# Editing a nanobody against a DUF3301 protein

The target is a DUF3301 domain-containing protein from Pseudomonadota, and the sequence used here may be just one domain of it. The binding site lies mainly on beta strands and extends into nearby loops, mixing charged side chains with nonpolar and aromatic ones.

Target sequence: MNTTLFTLLLIGLVALYWQSSLRARERAVQACIRACQEYDVQFLDQSVQMARIRVARSSGGRLGFRRWYGFEFSSNGDDRRVGTVVMLGNRPESMHLDLPIAPTLELVQ

Starting nanobody: EVQLVESGGGLVQAGESLRLSCAASGSIDGVLESGWYRQPPGKQREGVAAITFLDSTDYAESVKGRFAISKANAKNTVYLQMNSLRPEDTAVYYCKVFSVEGTYWGQGTQVTVSS

Structure prediction before any mutation:
Amino acid sequence: MNTTLFTLLLIGLVALYWQSSLRARERAVQACIRACQEYDVQFLDQSVQMARIRVARSSGGRLGFRRWYGFEFSSNGDDRRVGTVVMLGNRPESMHLDLPIAPTLELVQ
Amino acid sequence: EVQLVESGGGLVQAGESLRLSCAASGSIDGVLESGWYRQPPGKQREGVAAITFLDSTDYAESVKGRFAISKANAKNTVYLQMNSLRPEDTAVYYCKVFSVEGTYWGQGTQVTVSS
């Protein structure tokens, strides 16, 4: 008896999480498209995958998710380069593309 | 404080093979790309090979067909198989990992190919 109610509640929570994840990914893809157009590189839209997820608070204090997505793009059609976009809820928080002209030699310590 | 540790370098004769390994000292979350760079004597560091989180690979033209990059996700390790080595492949080889946390570099391993 109570197992049926528990099961329905779990299915509902999974569905809400799934819908939130789909919306976040759609917004991340839109951000990637805009960035790749700005840098005149070819975005590989089927390449977007979530690499990390954490619980986070928005500026209004509401609980949500911060999601890190990885994606691939091509600068000349034959190479594969990667970038990352961080989504706070449905808003892009940051983005980084590993571009060929500006090597990503970050701080080495 | 994760560090990348390269191994497998050394002195070999032209035409021989070496296999480089790069292992992280700890866990790196969200790895998106792993790669190998090299710095020949008196020259700038150049890209050699890279493998992405989708298993896409990319190679410098000078090493295509001779070098092969691979990874073992369960061991958190990246390999570079270097075949048919030439004296011009002599360099310090560096491992690079690009992740959602940032970019990590190894200290480098010397590869010397004699005639």

All structures and outcomes here are computed predictions, and none has been measured in an experiment. Residues are numbered sequentially along each chain, not by an antibody scheme.

The nanobody engages the site with all three binding loops. CDR1 and CDR3 both reach target Arg52 and Val82, while CDR2 gathers around target Glu72. Each round edits the running best, which at first is the starting nanobody.

## Round 1: S56G/F98L

Relative to the running best, S56G/F98L greatly weakens the predicted association with the target. In CDR2, binder Ser56 hydrogen-bonds to target Glu72 and rests against Arg80. In CDR3, binder Phe98 lies on target Val82 and His96. Glycine removes the hydroxyl and leucine removes the flat ring, and the variant has no reliable placement on the target. Either loss could be responsible, and both edits are dropped.

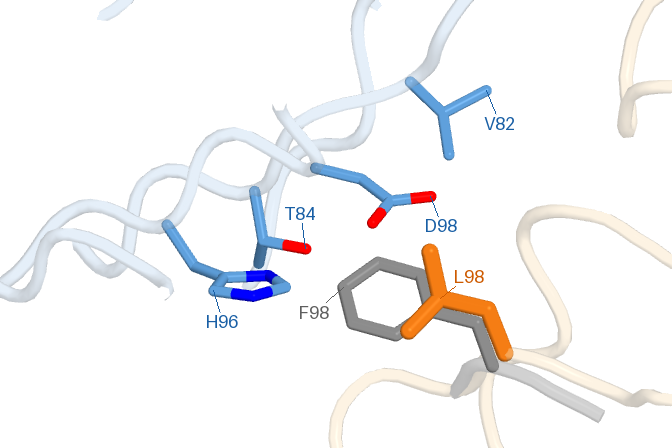
F98L near target Val82, Thr84, His96 and Asp98, with the old side chain gray, the new one orange and target residues blue. Here and below, any dashes link polar atoms that lie close in one sampled model; only those that persist from model to model count as bonds in the text.

## Round 2: D29I/T52E

Engineered into the running best, D29I/T52E is predicted to loosen binding sharply. Binder Asp29, in CDR1, forms salt bridges with target Arg52 and Arg54, which isoleucine cannot do. Binder Thr52, in CDR2, hydrogen-bonds to target Glu72 and touches Val82, so a glutamate here would put one acid beside another. Both changes look unfavorable, but no dependable bound structure emerges and their effects cannot be separated. Neither is kept.

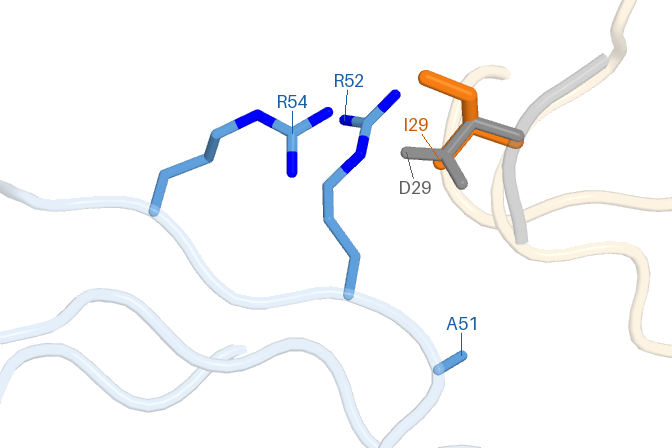
D29I, laid onto the earlier design's pose, near target Ala51, Arg52 and Arg54.

## Round 3: L54I

The CDR2 edit L54I is predicted to weaken binding greatly. Binder Leu54 sits against target Ser47 and Glu72, and with isoleucine the binding mode becomes uncertain. The two side chains are equal in size, but isoleucine branches next to the backbone, which may spoil the fit or the loop's shape. Leucine stays.

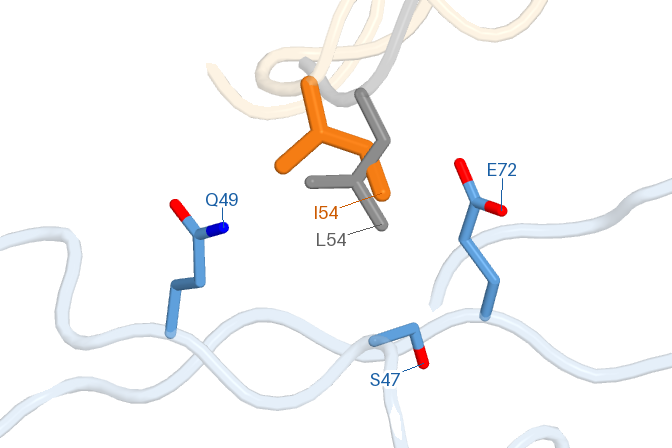
L54I beside target Ser47, Gln49 and Glu72.

## Round 4: F98W/T103I

With F98W/T103I, the modelled binder grips the target worse. Binder Trp98 keeps phenylalanine's contacts with target Val82 and His96 and spreads to Gly83, Thr84 and Asp98. CDR3 position 103 has no lasting target contact as either threonine or isoleucine.

Elsewhere, binder Leu32 leaves target Gly70, binder Asp58 leaves target Asp79, and binder Lys96 loses its salt bridge to target Asp98. The larger ring may gain local contact by shifting the rest of the interface, though T103I could also contribute. The pair is discarded.

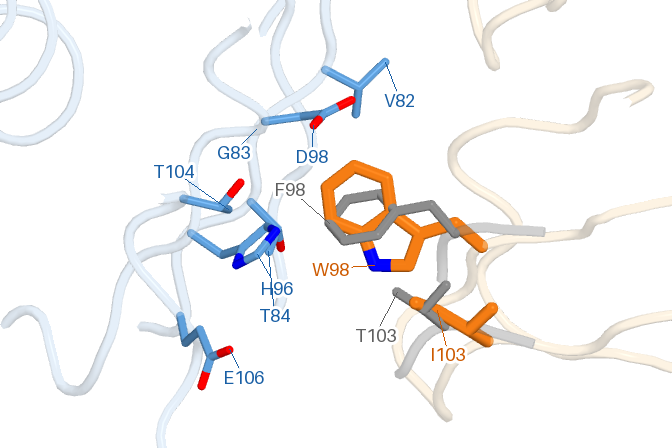
F98W/T103I, with target residues including Val82, Gly83, Thr84, His96 and Asp98.

## Round 5: F53H

The F53H edit severely compromises predicted affinity for the target. Binder Phe53, in CDR2, covers target Gln49, Gly70, Phe71 and Val82. Because glycine has no side chain, a ring can lie close to the strand there. Histidine is smaller and more polar, probably a poor match for this largely nonpolar patch, and the variant finds no convincing position. Phenylalanine stays.

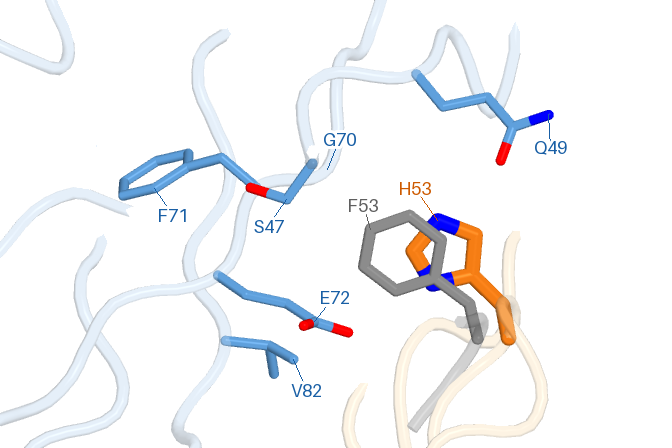
F53H among target Gln49, Gly70, Phe71 and Val82.

## Round 6: L32I

The binder is altered by L32I, and its predicted grip becomes much looser. Binder Leu32, in CDR1, also lies against target Gly70. The isoleucine variant cannot be placed with confidence, which suggests that side-chain shape matters here as well as hydrophobicity, as it seems to at binder position 54. The edit is dropped.

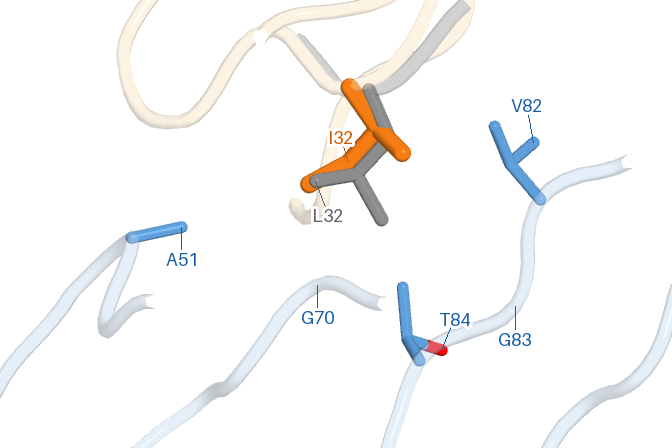
L32I near target Ala51, Gly70, Val82 and Thr84.

## Round 7: G30K/V100I

Relative to the running best, G30K/V100I greatly weakens the computed association. Binder Gly30, in CDR1, only grazes target Ala51, while binder Val100, in CDR3, leans on target Arg52 and Trp68. Lysine would bring bulk and positive charge toward an arginine-bearing surface, and isoleucine might crowd valine's spot. With no trustworthy complex to inspect, these remain guesses. Neither edit is kept.

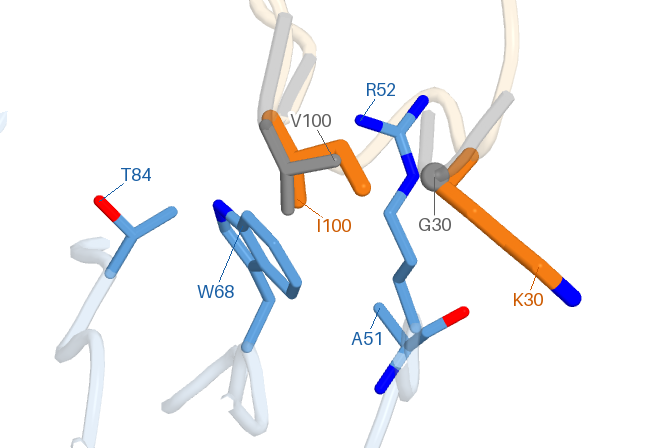
G30K/V100I near target Ala51, Arg52, Trp68 and Thr84.

## Round 8: E101D

Engineered into the running best, E101D tightens predicted binding. Binder Glu101, in CDR3, both lies against target Arg52 and forms a salt bridge with it. Aspartate gives up the packing but keeps the bridge. Meanwhile binder Phe98 gains contact with target Asp98, and binder framework residue Trp105 loses contact with target Val108.

A shorter acid has less flexibility to lose on binding and may let CDR3 settle better, though the contacts alone do not establish this. E101D is carried forward.

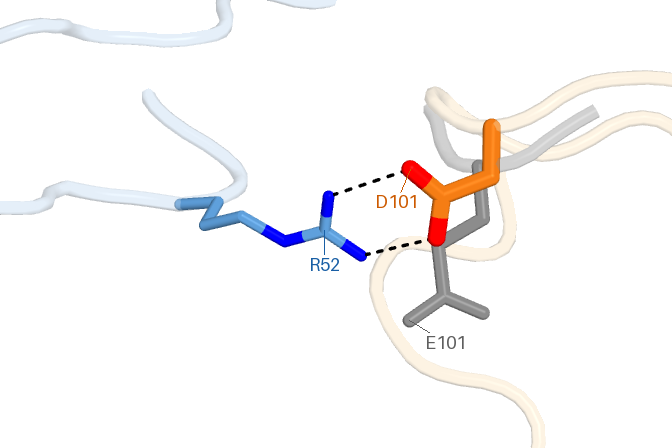
E101D beside target Arg52.

## Round 9: L54A

In CDR2, L54A is predicted to weaken binding greatly. In the running best, binder Leu54 touches target Ser47, Gln49 and Glu72, whereas alanine only brushes Glu72. Binder Phe53 picks up contact with Glu72, but binder Leu32 comes away from target Gly70 and Val82. Together with L54I, this suggests that leucine's reach and shape help seat more than its own loop. Leucine stays.

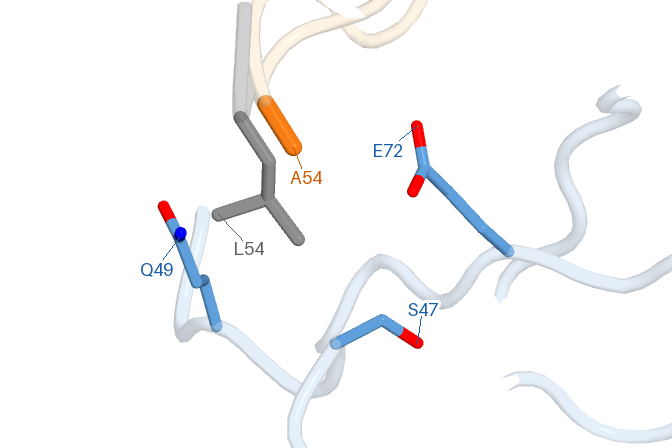
L54A beside target Ser47, Gln49 and Glu72.

## Round 10: F53W/V100P

With F53W/V100P, the binder is expected to grip the target far worse. Tryptophan may be too large for binder Phe53's place over target Gln49, Gly70, Phe71 and Val82. Proline replaces the binder valine that touches target Trp68, and it also constrains the CDR3 backbone. The variant has no well-defined bound arrangement, and either edit could be the cause. Both are dropped.

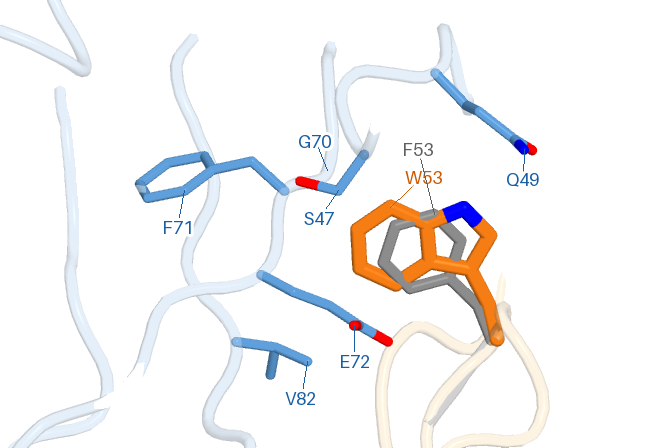
F53W, laid onto the earlier design's pose, near target Gln49, Gly70, Phe71 and Val82.

## Round 11: F98Y

The F98Y edit boosts predicted affinity for the target. Binder Tyr98 retains the ring's contacts with target Val82, Gly83, His96 and Asp98, and adds hydrogen bonds to Thr84 and His96, including the His96 backbone. Contact with target Thr84 also passes from binder Leu32 to binder Val100.

The likely advantage is that tyrosine keeps a ring of the size that already fits while offering a hydroxyl to nearby polar partners. F98Y joins E101D in the running best.

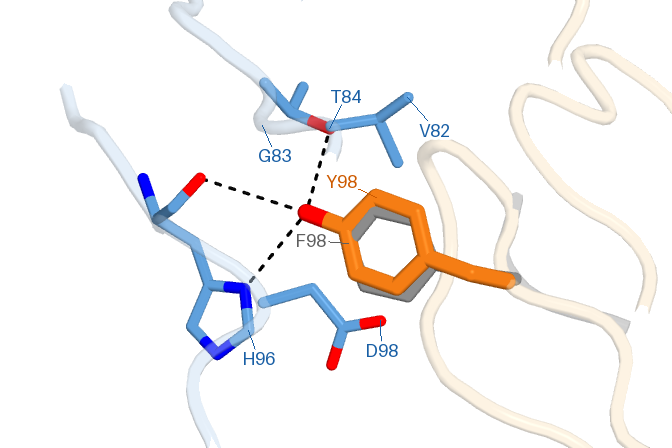
F98Y among target Val82, Gly83, Thr84, His96 and Asp98.

## Round 12: S56N

The binder is altered by S56N, and its predicted grip stays about as it was. Like serine, binder Asn56 hydrogen-bonds to target Glu72 and rests against Arg80. Either small polar side chain seems able to do this job. With no clear gain, the running best keeps serine.

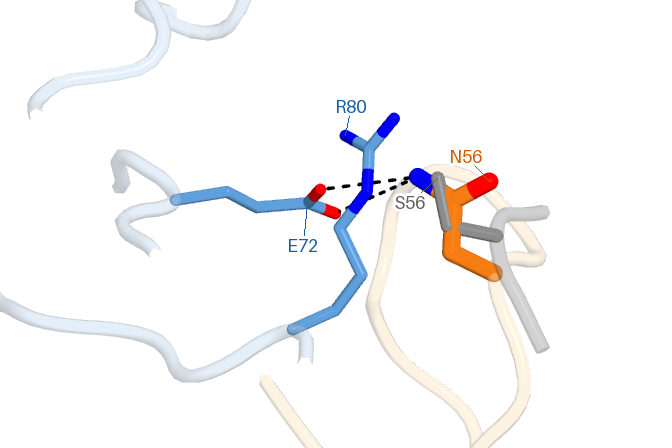
S56N beside target Glu72 and Arg80.

## Round 13: T52I/Y98Q

Relative to the running best, T52I/Y98Q greatly weakens the predicted association. Isoleucine lacks the hydroxyl through which binder Thr52 bonds to target Glu72. Glutamine can form hydrogen bonds, but cannot replace the flat face that binder Tyr98 lays over target Val82, Gly83 and His96. No credible complex results, and the cost cannot be assigned to one edit. Both are discarded.

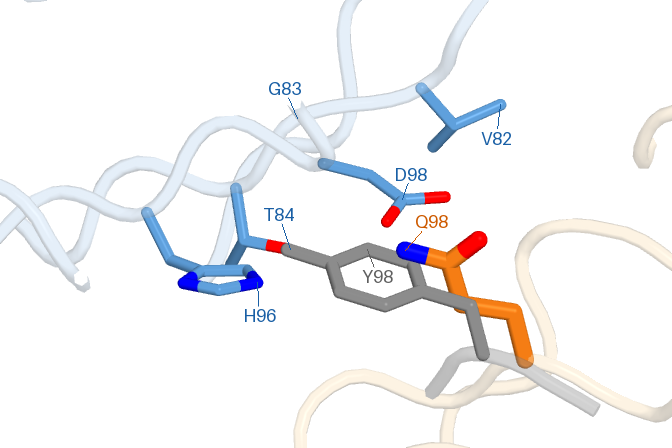
Y98Q among target Val82, Gly83, Thr84, His96 and Asp98.

## Round 14: D29L/S56N

Engineered into the running best, D29L/S56N sharply loosens predicted binding. Binder Asn56 again holds target Glu72 and Arg80. Binder Leu29, however, loses aspartate's salt bridges to target Arg52 and Arg54 and merely skims Arg54. A close approach of like charges, binder Asp58 and target Asp79, also disappears but evidently does not compensate.

Since S56N alone changes little, D29L is the likely cause, pointing to a need for negative charge beside these arginines. The pair is dropped.

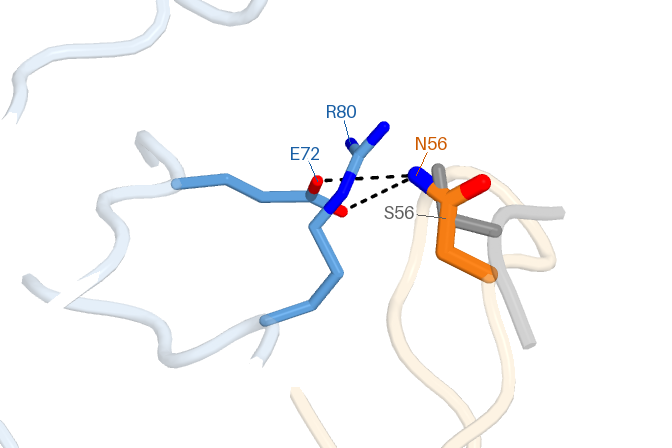
S56N beside target Glu72 and Arg80.

## Round 15: D29E/E33S

The CDR1 pair D29E/E33S is predicted to strengthen binding. Binder Glu29 keeps the salt bridges to target Arg52 and Arg54 and also lies against Arg52. Binder Glu33 touches target Val82 but sits close to the like-charged target Asp98. Serine keeps the Val82 contact without that charge.

Added packing and relief of repulsion are both plausible explanations, and this round cannot distinguish them. Both edits are carried forward.

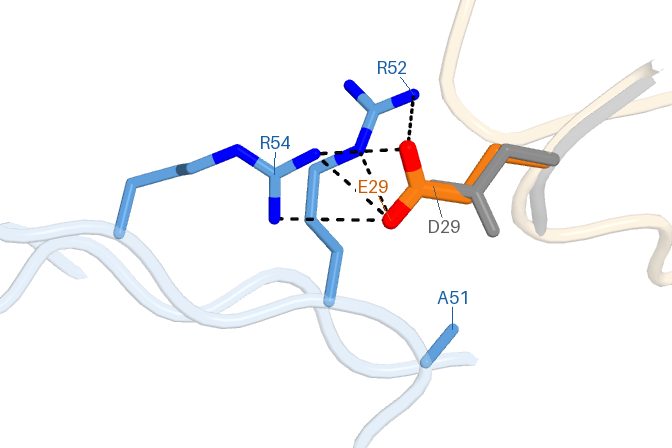
D29E near target Ala51, Arg52 and Arg54.

## Round 16: E29D/S34M

With E29D/S34M, the modelled binder grips the target about the same. Binder Asp29 matches glutamate's contacts, lying against target Arg52 and forming salt bridges with Arg52 and Arg54. CDR1 position 34 makes no persistent target contact as serine or methionine.

Either acid therefore seems to serve at position 29. This hints that E33S supplies the previous round's gain, although S34M could mask a difference. The running best is unchanged.

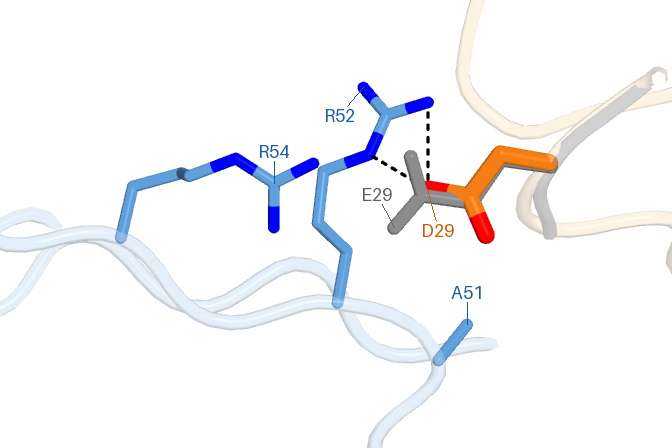
E29D near target Ala51, Arg52 and Arg54.

## Round 17: S33T

The S33T edit compromises predicted affinity for the target. Binder Ser33 sits against target Val82, but threonine, despite its extra methyl group, makes only marginal contact. Binder Val100 also loses its contact with target Thr84. The longer glutamate could touch Val82 from this position, so branching near the backbone is a likelier problem than size alone. Serine stays.

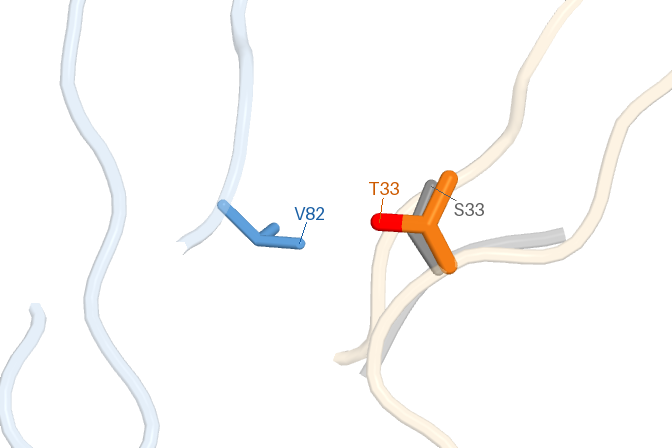
S33T beside target Val82.

## The resulting design

The best design overall is the one from round 15, carrying D29E/E33S/F98Y/E101D. It is predicted to bind far better than the starting nanobody, and its interface is modelled with confidence.

Final nanobody: EVQLVESGGGLVQAGESLRLSCAASGSIEGVLSSGWYRQPPGKQREGVAAITFLDSTDYAESVKGRFAISKANAKNTVYLQMNSLRPEDTAVYYCKVYSVDGTYWGQGTQVTVSS

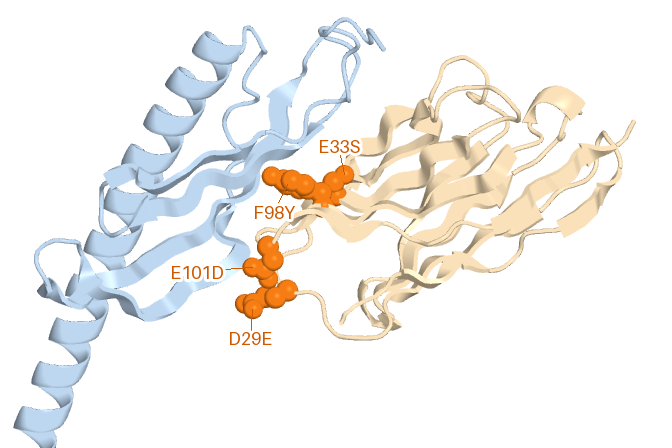
The whole final complex, with the target pale blue, the binder pale orange and side chains that differ from the start as orange spheres.

## What this target wants from a binder

The predictions favor acids facing the target's arginines: aspartate or glutamate at binder position 29 for Arg52 and Arg54, and aspartate over glutamate at 101 for Arg52. Near target Asp98, they favor keeping the salt bridge from binder Lys96 and placing a small, uncharged serine at binder position 33.

Across the strands, they favor closely matched shapes. Binder Leu32 and Phe53 cover target Gly70 and Val82, binder Leu54 meets target Ser47 and Glu72, and binder Val100 touches target Trp68 and Thr84. At binder position 98, tyrosine does best, combining ring packing with hydrogen bonds to target Thr84 and His96. Target Glu72 appears to suit neutral hydrogen-bond donors, namely binder Thr52 and either serine or asparagine at 56.

The predictions disfavor a hydrophobic residue at binder position 29, histidine at 53, alanine at 54, and branching next to the backbone at 32, 33 or 54. Replacing binder Gly30, Thr52 or Val100, putting tryptophan at 53 or 98, or removing the ring at 98 also looks risky, though that evidence comes only from paired edits.